The binder, a nanobody, covered a patch of helices and connecting loops on the regulatory protein RecX from Thermaceae. This surface mixed nonpolar side chains and exposed backbone with charged groups, many of them arginines. Every structure and outcome described here was computed, and none was measured.

Target sequence: MKQENPDGLFLYAVRLLGARAYSEAALRHKLSRRAPPEVVEATLGRLKQRGYLDDHGYAEGYVRLYAGRWGAAKLRRALLSKGVSSETVDRVLAAQMAQQDPVEEALALLARYPSRHRGEKPRAIRFLTNRGYALAHALAAWARYLEQASP

Starting nanobody: QVQLVETGGGLVQPGGSLRLSCTASGFPFSFFGMNWVRQAPGKGLEWLSGISSDGSSTSYADSVKGRFTISRDNAKNTLYLQMNSLQPDDTAVYFCARSSAPFFPPLAGRLNYWGQGTQVTVSS

Structure prediction before any mutation:
């Protein structure tokens, strides 16, 4: 395992961040393979000072990638597993819900994937809750779906 | 408090042109690569173009290459997208987005801060 000096590790980290977003926890894990802890922590500090490493921005980007595909519960679990703090995750998800209606998202999924529910309520609700939509939102989406199918 | 504000959207006829602007604040704009991404109705995010922090490197998705031109003015903290030969399937909300580095990934899922978007509608 090669041990990087501080400037080499910083350049490596910038290249990683240029290719994809990282949470601080994920980047720490990646950098720890190349340098001792004190060099890794100093590098993370430099990246944060420069604005290249930012868990709030990471969470916003993650949520935007899966908007309309995953509900808040699944997004929350995924972001926590990436090491983003619960405070940051909850703030980002609250902002998403203020801008996007989860019932409308769930309704669109029911319309797009009729084979997943085959018109059966228990299948539709399970399909939506497995994607992270709250039960109340899944029930409301199903009710609207039935209304649109009725003459 | 990172802010990106897109302007310049609107209604345009097929074959027409628009120039989008994105004004950045709350961060040192010249440190970061910048991107344009769009989302058509009912569709996912589509990365369109990226530009390095100093403007020396650009890249385009095949769907817009030759029609769209990305540029930036670091003195004005502004990113631009010149869109020519617009067609109805270019109708979308257009977002500017910041990378986490002096360069850019050519994928929408790799970006961390986004503007609110500006609507572009191409129709008769």
């Amino acid at each position: 395992m090669k041990q990087e000096n501080p400037d080499g590790l910083f350049l490596y980290a910038v290249r990683l961040l240029g290719a994809r977003a990282y949470s601080e926890a994920a980047l720490r894990h990646k950098l720890s393979r190349r340098a001792p802890p004190e060099v890794v922590e100093a590098t993370l500090g430099r990246l944060k000072q420069r604005g290249y490493l930012d868990d709030h921005g990471y969470a916003e980007g993650y949520v935007r990638l899966y908007a309309g595909r995953w509900g808040a519960a699944k997004l929350r679990r995924a972001l926590l597993s990436k090491g983003v703090s619960s405070e940051t995750v909850d703030r980002v998800l609250a902002a998403q819900m203020a801008q996007q209606d989860p019932v409308e998202e769930a309704l669109a999924l029911l319309a797009r994937y009729p084979s997943r529910h085959r018109g059966e309520k228990p299948r539709a609700i399970r399909f939506l809750t497995n994607r992270g939509y709250a039960l109340a939102h899944a029930l409301a989406a199903w009710a609207r779906y039935l209304e649109q199918a009725s003459p | 408090q990172v802010q990106l504000v897109e302007t310049g959207g609107g209604l345009v006829q097929p074959g027409g042109s628009l120039r989008l602007s994105c004004t950045a604040s709350g961060f040192p704009f010249s440190f970061f690569g910048m991107n344009w991404v769009r989302q058509a109705p009912g569709k996912g995010l589509e990365w369109l173009s990226g530009i390095s922090s100093d403007g020396s490197s650009t890249s385009y998705a095949d769907s817009v290459k030759g029609r769209f031109t990305i540029s930036r003015d670091n003195a004005k903290n502004t990113l631009y997208l010149q869109m020519n030969s617009l067609q109805p399937d270019d109708t979308a909300v257009y977002f500017c987005a910041r990378s986490s580095a002096p360069f850019f990934p050519p994928l929408a899922g790799r970006l961390n801060y986004w503007g609110q978007g500006t609507q572009v509608t191409v129709s008769s």

Numbering ran sequentially along each chain, without an antibody scheme. In the starting model, the binder's CDR1 lay against target residues Arg50 to Tyr52, CDR3 reached from Val14 and Arg20 across to Asp54 and Glu60, and the framework met Arg64. Each step edited the template, meaning the best design so far.

## Step 1: position 32

The edit p.Phe32Tyr was strongly disfavored by the calculation. Binder Phe32 had rested against target Gly51 and Tyr52, whereas the variant could not be placed with confidence. Since tyrosine adds only a hydroxyl, the site may have lacked room or a partner for a polar group at the ring's tip.

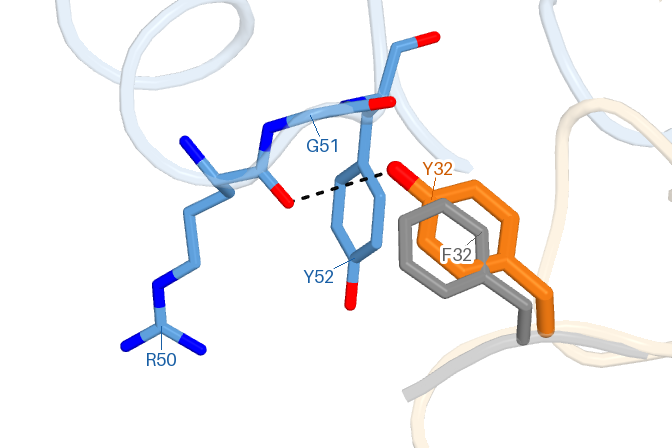
The edit p.Phe32Tyr, with the old side chain in gray, the new one in orange, and target Arg50, Gly51 and Tyr52 in blue. Throughout, dashed lines are the polar contacts of just the one model drawn; only those that persist from model to model count as bonds in the text.

## Step 2: positions 102, 104 and 113

Together, p.Pro102Leu, p.Phe104Val and p.Tyr113His scored far below the template. Binder Pro102 had contacted target Val14 and Tyr52, and Phe104 had grazed Gly18. Binder Tyr113 had lain along target Asp54, Gly57 and Glu60, hydrogen-bonding to Asp54 and the Gly57 backbone. The shorter histidine might not have reached these partners, but no reliable pose emerged to show this.

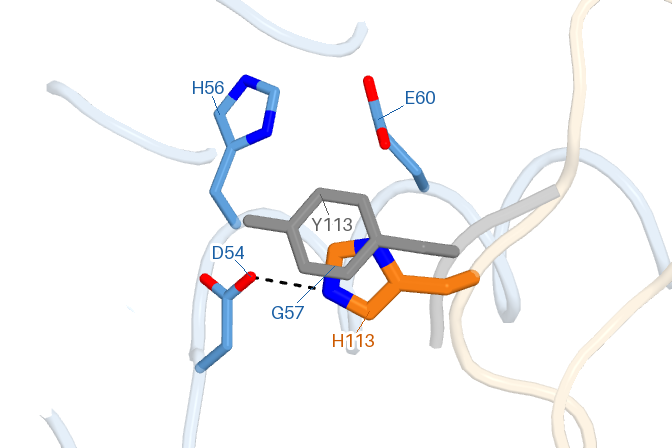
The edit p.Tyr113His beside target Asp54, His56, Gly57 and Glu60.

## Step 3: positions 31, 101 and 112

Predicted binding was much weaker with p.Phe31Asp, p.Ala101Pro and p.Asn112Gln. Binder Phe31 had leaned on target Arg50 and Tyr52, Ala101 had skimmed the surface around Leu17, and Asn112 had met Gly57. The variant's placement was uncertain, and the effects of removing a ring, constraining the backbone and lengthening an amide could not be separated.

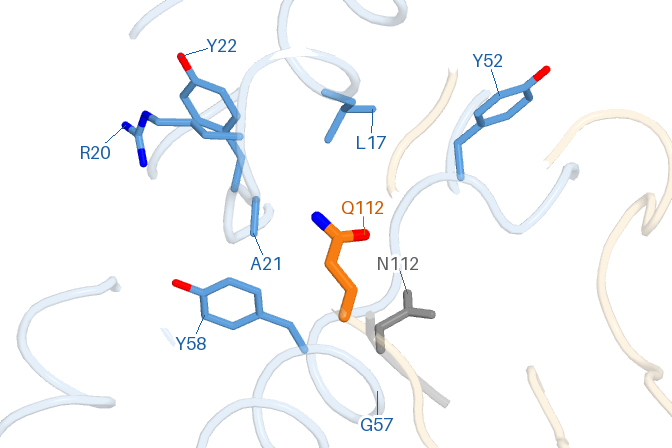
The edit p.Asn112Gln among target residues including Leu17, Ala21, Gly57 and Tyr58.

## Step 4: positions 31 and 105

The pair p.Phe31Glu and p.Pro105Arg had a large negative predicted effect. Charged side chains replaced the binder's ring on target Arg50 and Tyr52 and its proline on target Ala19. With no dependable model of the new complex, the contacts left the loss unexplained.

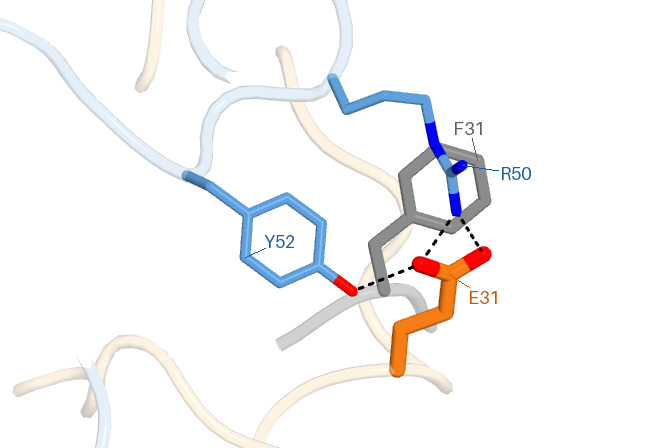
The edit p.Phe31Glu beside target Arg50 and Tyr52.

## Step 5: position 110

The edit p.Arg110Ala was predicted to diminish binding sharply. Binder Arg110 had pressed against target Arg20, bringing like charges together. Relieving that repulsion might have been expected to help, yet the variant had no convincing pose, so removing the charge was insufficient on this template.

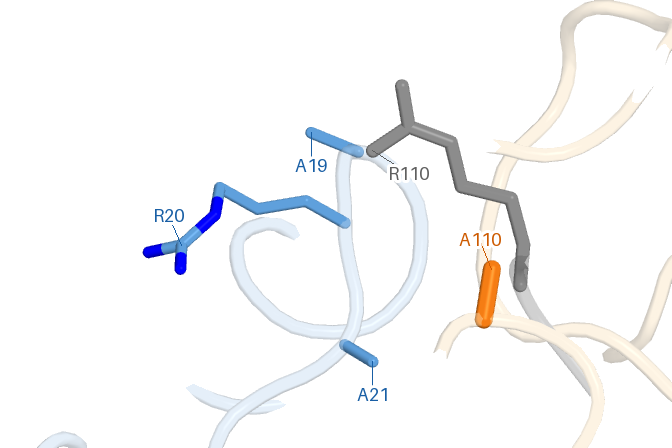
The edit p.Arg110Ala near target Ala19, Arg20 and Ala21.

## Step 6: positions 32, 102 and 104

The calculation heavily disfavored p.Phe32Tyr combined with p.Pro102Glu and p.Phe104Leu, and gave no trustworthy arrangement. The tyrosine had already been costly alone. Glutamate also put a charge where binder Pro102 had covered target Val14 and Tyr52, plausibly a poor match for that largely nonpolar surface.

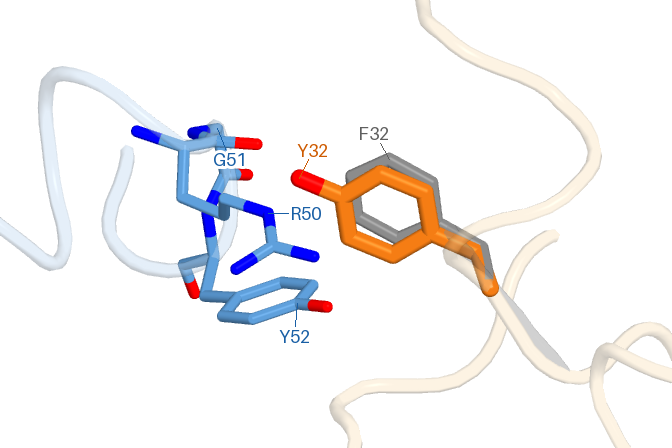
The edit p.Phe32Tyr near target Arg50, Gly51 and Tyr52, with the variant laid onto the template's pose.

## Step 7: positions 101, 102 and 105

A variant carrying p.Ala101Phe, p.Pro102Val and p.Pro105Val scored far below the template and could not be positioned reliably. Phenylalanine may have crowded target Val14, Leu17, Gly18 and Tyr52, which binder Ala101 had only brushed. Replacing both prolines may also have loosened CDR3. The starting design remained the template.

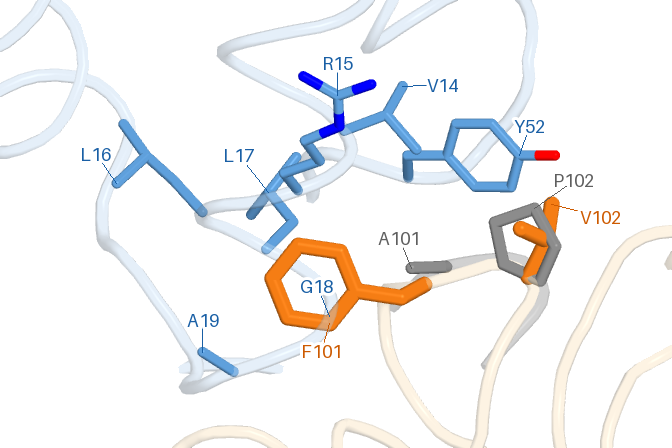
The edits p.Ala101Phe and p.Pro102Val, laid onto the template's pose, near target Val14 to Ala19 and Tyr52.

## Step 8: positions 31, 108 and 110

The combination of p.Phe31Glu, p.Ala108Leu and p.Arg110Ala was predicted to boost binding and became the template. Binder Glu31 formed a salt bridge with target Arg50 and kept the backbone hydrogen bond to Tyr52. Leu108 reached target Leu65, where alanine had made no lasting contact, and Ala110 touched target Arg20 without repulsion. Nearby, binder Pro105 gained contact with target Gly18, and Gly109 formed a main-chain hydrogen bond with target Ala21.

Both Glu31 and Ala110 had appeared in disfavored variants, so context evidently mattered. The nonpolar pairing of leucines may have anchored the loop, although Leu108 was not tested alone.

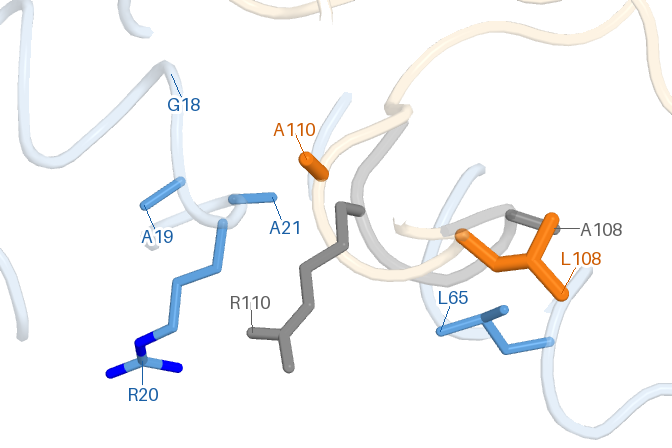
The edits p.Arg110Ala and p.Ala108Leu with target Gly18 to Ala21 and Leu65.

## Step 9: position 107

The predicted effect of p.Leu107Asn was positive, and the edit was carried forward. The binder's leucine had scarcely reached target Ala19, whereas asparagine hydrogen-bonded to that residue's backbone. A small amide probably suited this exposed main chain better than a loosely held hydrocarbon.

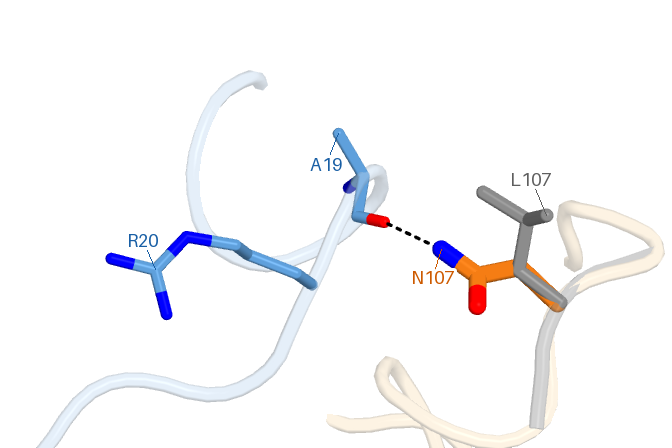
The edit p.Leu107Asn beside target Ala19 and Arg20.

## Step 10: positions 28, 32 and 112

With p.Pro28Gly, p.Phe32Tyr and p.Asn112Gly, predicted binding was far weaker and the pose uncertain. Binder Pro28 had lightly touched target Arg50, while Asn112 had met target Gly57 and shared a backbone hydrogen bond with Gly61. The glycines may have made the loops too flexible, but Tyr32 alone could have accounted for the loss.

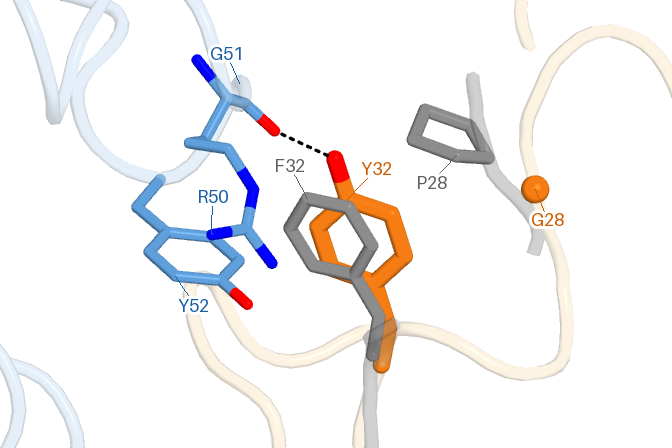
The edits p.Phe32Tyr and p.Pro28Gly near target Arg50, Gly51 and Tyr52.

## Step 11: position 103

The edit p.Phe103Pro scored below the template. Proline retained contact with target Val14 and Gly18 but no longer reached Arg15. Binder Ser100 exchanged its packing against target Leu17 for a hydrogen bond to that backbone, and Ala101 settled against Leu17. Farther away, binder Glu31 lost its salt bridge and backbone hydrogen bond, suggesting that the disturbance had spread to CDR1.

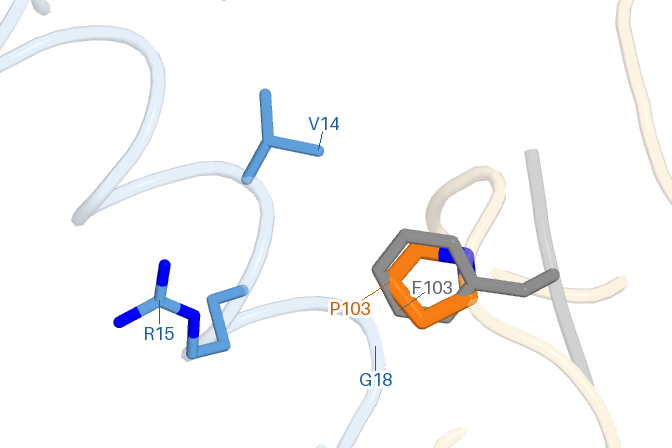
The edit p.Phe103Pro against target Val14, Arg15 and Gly18.

## Step 12: position 31

Predicted binding was essentially unchanged by p.Glu31Tyr, so the template kept glutamate. Tyrosine gave up the salt bridge but lay against target Arg50 and Tyr52, preserving the backbone hydrogen bond. Aromatic packing and charge pairing appeared to be comparable ways of engaging this site.

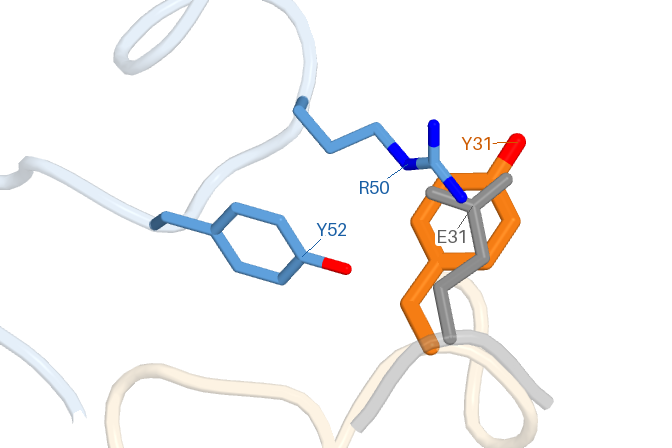
The edit p.Glu31Tyr beside target Arg50 and Tyr52.

## Step 13: positions 109, 112 and 113

The edits p.Gly109Glu, p.Asn112Tyr and p.Tyr113Phe had a strongly negative predicted effect. Binder Glu109 kept its backbone bond and reached target Leu65. Tyr112 added contacts with target Leu17, Ala21 and Tyr58 and bonded to the Tyr22 backbone, but lost the bond to Gly61. Phe113, lacking a hydroxyl, lost the hydrogen bonds to target Asp54 and Gly57, along with the Glu60 contact. Binder residues 31, 32 and 102 also lost interactions with target Gly51 or Tyr52. The new packing apparently could not offset these losses.

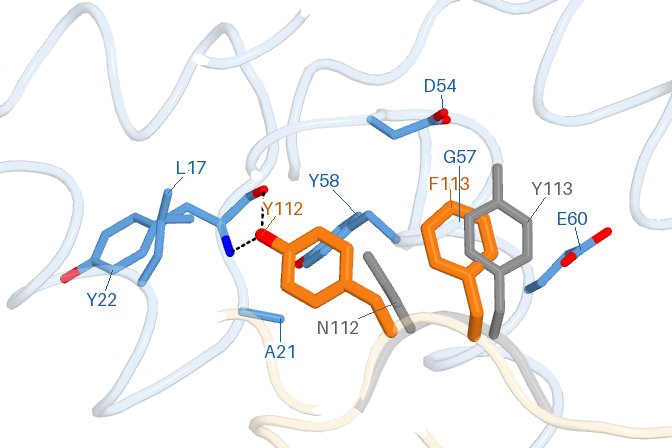
The edits p.Asn112Tyr and p.Tyr113Phe among target residues including Leu17, Tyr22, Asp54 and Gly57.

## Step 14: positions 109 and 110

Pairing p.Gly109Ile with p.Ala110Asp was predicted to diminish binding greatly, and no credible pose was found. Aspartate might in principle have attracted target Arg20. However, binder Gly109 had bonded to the backbone of target Ala21, and a branched side chain with a charged neighbor may have hindered that close approach.

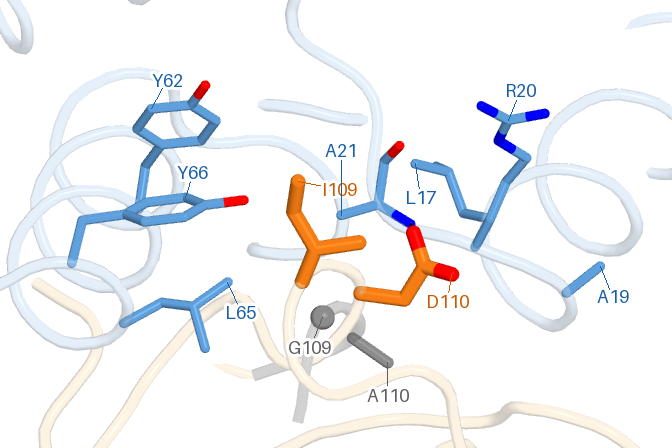
The edits p.Ala110Asp and p.Gly109Ile near target residues including Arg20, Ala21 and Leu65.

## Step 15: position 100

The edit p.Ser100Phe scored far below the template. Binder Ser100 had contacted target Leu17, and the ring extended to Ala21 and Tyr58 as well. These added contacts did not explain the loss, though strain from fitting a bulky group was one possibility.

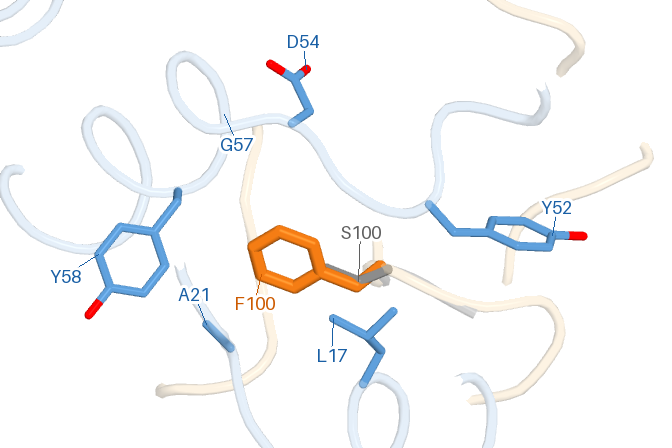
The edit p.Ser100Phe among target residues including Leu17, Ala21 and Tyr58.

## Step 16: positions 31, 103 and 108

The set p.Glu31Leu, p.Phe103Leu and p.Leu108Ser was strongly disfavored, and the calculation left its placement unresolved. The edits removed the binder's charge partner for target Arg50, its ring over target Val14, Arg15 and Gly18, and its nonpolar partner for target Leu65. Any of these could have contributed.

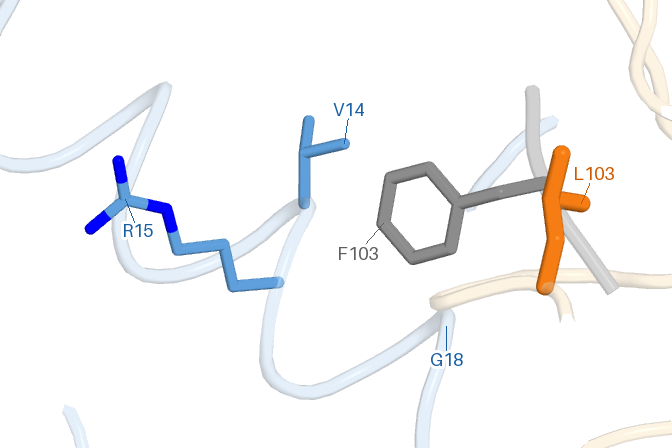
The edit p.Phe103Leu near target Val14, Arg15 and Gly18, with the variant laid onto the template's pose.

## Step 17: position 32

Predicted binding was weaker with p.Phe32Gln. Glutamine stayed against target Tyr52 and hydrogen-bonded to the Gly51 backbone, while binder Asn112 lost its bond to target Gly61. The new polar interaction seemed a poor exchange for a flat ring resting on glycine.

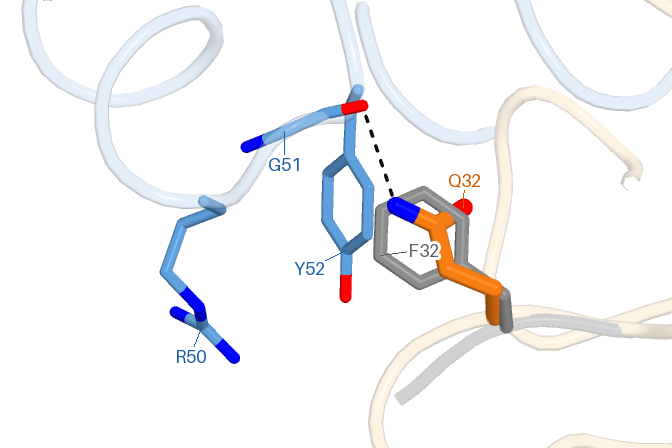
The edit p.Phe32Gln beside target Arg50, Gly51 and Tyr52.

## Step 18: positions 31 and 105

The edits p.Glu31Phe and p.Pro105Arg were together favored by the calculation, and both were retained. Binder Phe31 replaced the salt bridge with packing against target Arg50 and Tyr52, keeping its backbone hydrogen bond. Arg105 only grazed target Gly18 and Ala19, where proline had sat closely. The contacts did not clearly explain the gain, since similar packing by Tyr31 had been neutral and neither edit was tested alone.

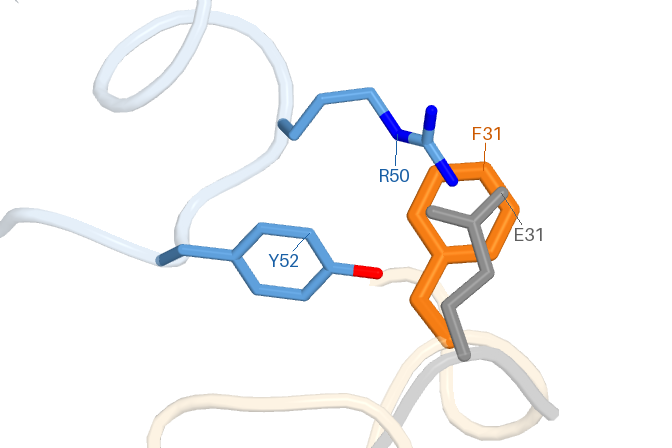
The edit p.Glu31Phe beside target Arg50 and Tyr52.

## The final design and the target's preferences

The design from step 18 was the best overall and scored far above the start, from which it differed by p.Pro105Arg, p.Leu107Asn, p.Ala108Leu and p.Arg110Ala.

Final nanobody: QVQLVETGGGLVQPGGSLRLSCTASGFPFSFFGMNWVRQAPGKGLEWLSGISSDGSSTSYADSVKGRFTISRDNAKNTLYLQMNSLQPDDTAVYFCARSSAPFFRPNLGALNYWGQGTQVTVSS

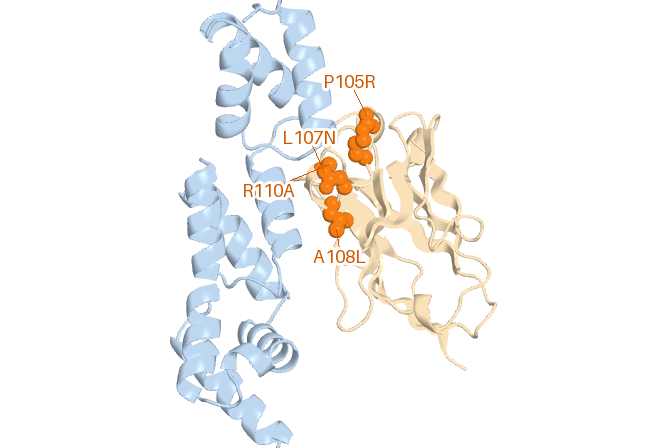
The whole final complex, with the target in pale blue, the binder in pale orange and side chains differing from the start as orange spheres.

In this confidently modelled interface, the predictions favored rings over the target surface formed by Val14 to Gly18 and Arg50 to Tyr52, supplied by binder Phe31, Phe32, Pro102 and Phe103. Position 31 also accepted tyrosine or, in a suitable context, glutamate. Along target Ala19 to Ala21, they favored compact binder residues: a hydrogen-bonding Asn107, Gly109 and Ala110, the last in company with nonpolar Leu108 against target Leu65. Binder Asn112 and Tyr113 supplied hydrogen bonds between target Asp54 and Gly61. Binder Arg98 bonded to target Gly51 and the framework covered target Arg64 and Leu65, although these positions were never varied.

The predictions argued against tyrosine or glutamine at binder position 32, a bulky ring at 100, proline at 103, and alanine at 110 as a lone edit. Replacements at 101, 102, 104, 109, 112 and 113 were tested only in combinations, so the case against each was less certain. Overall, the calculations favored preserving the aromatic contacts and meeting exposed target backbone with small residues, while additional contacts alone did not ensure stronger predicted binding.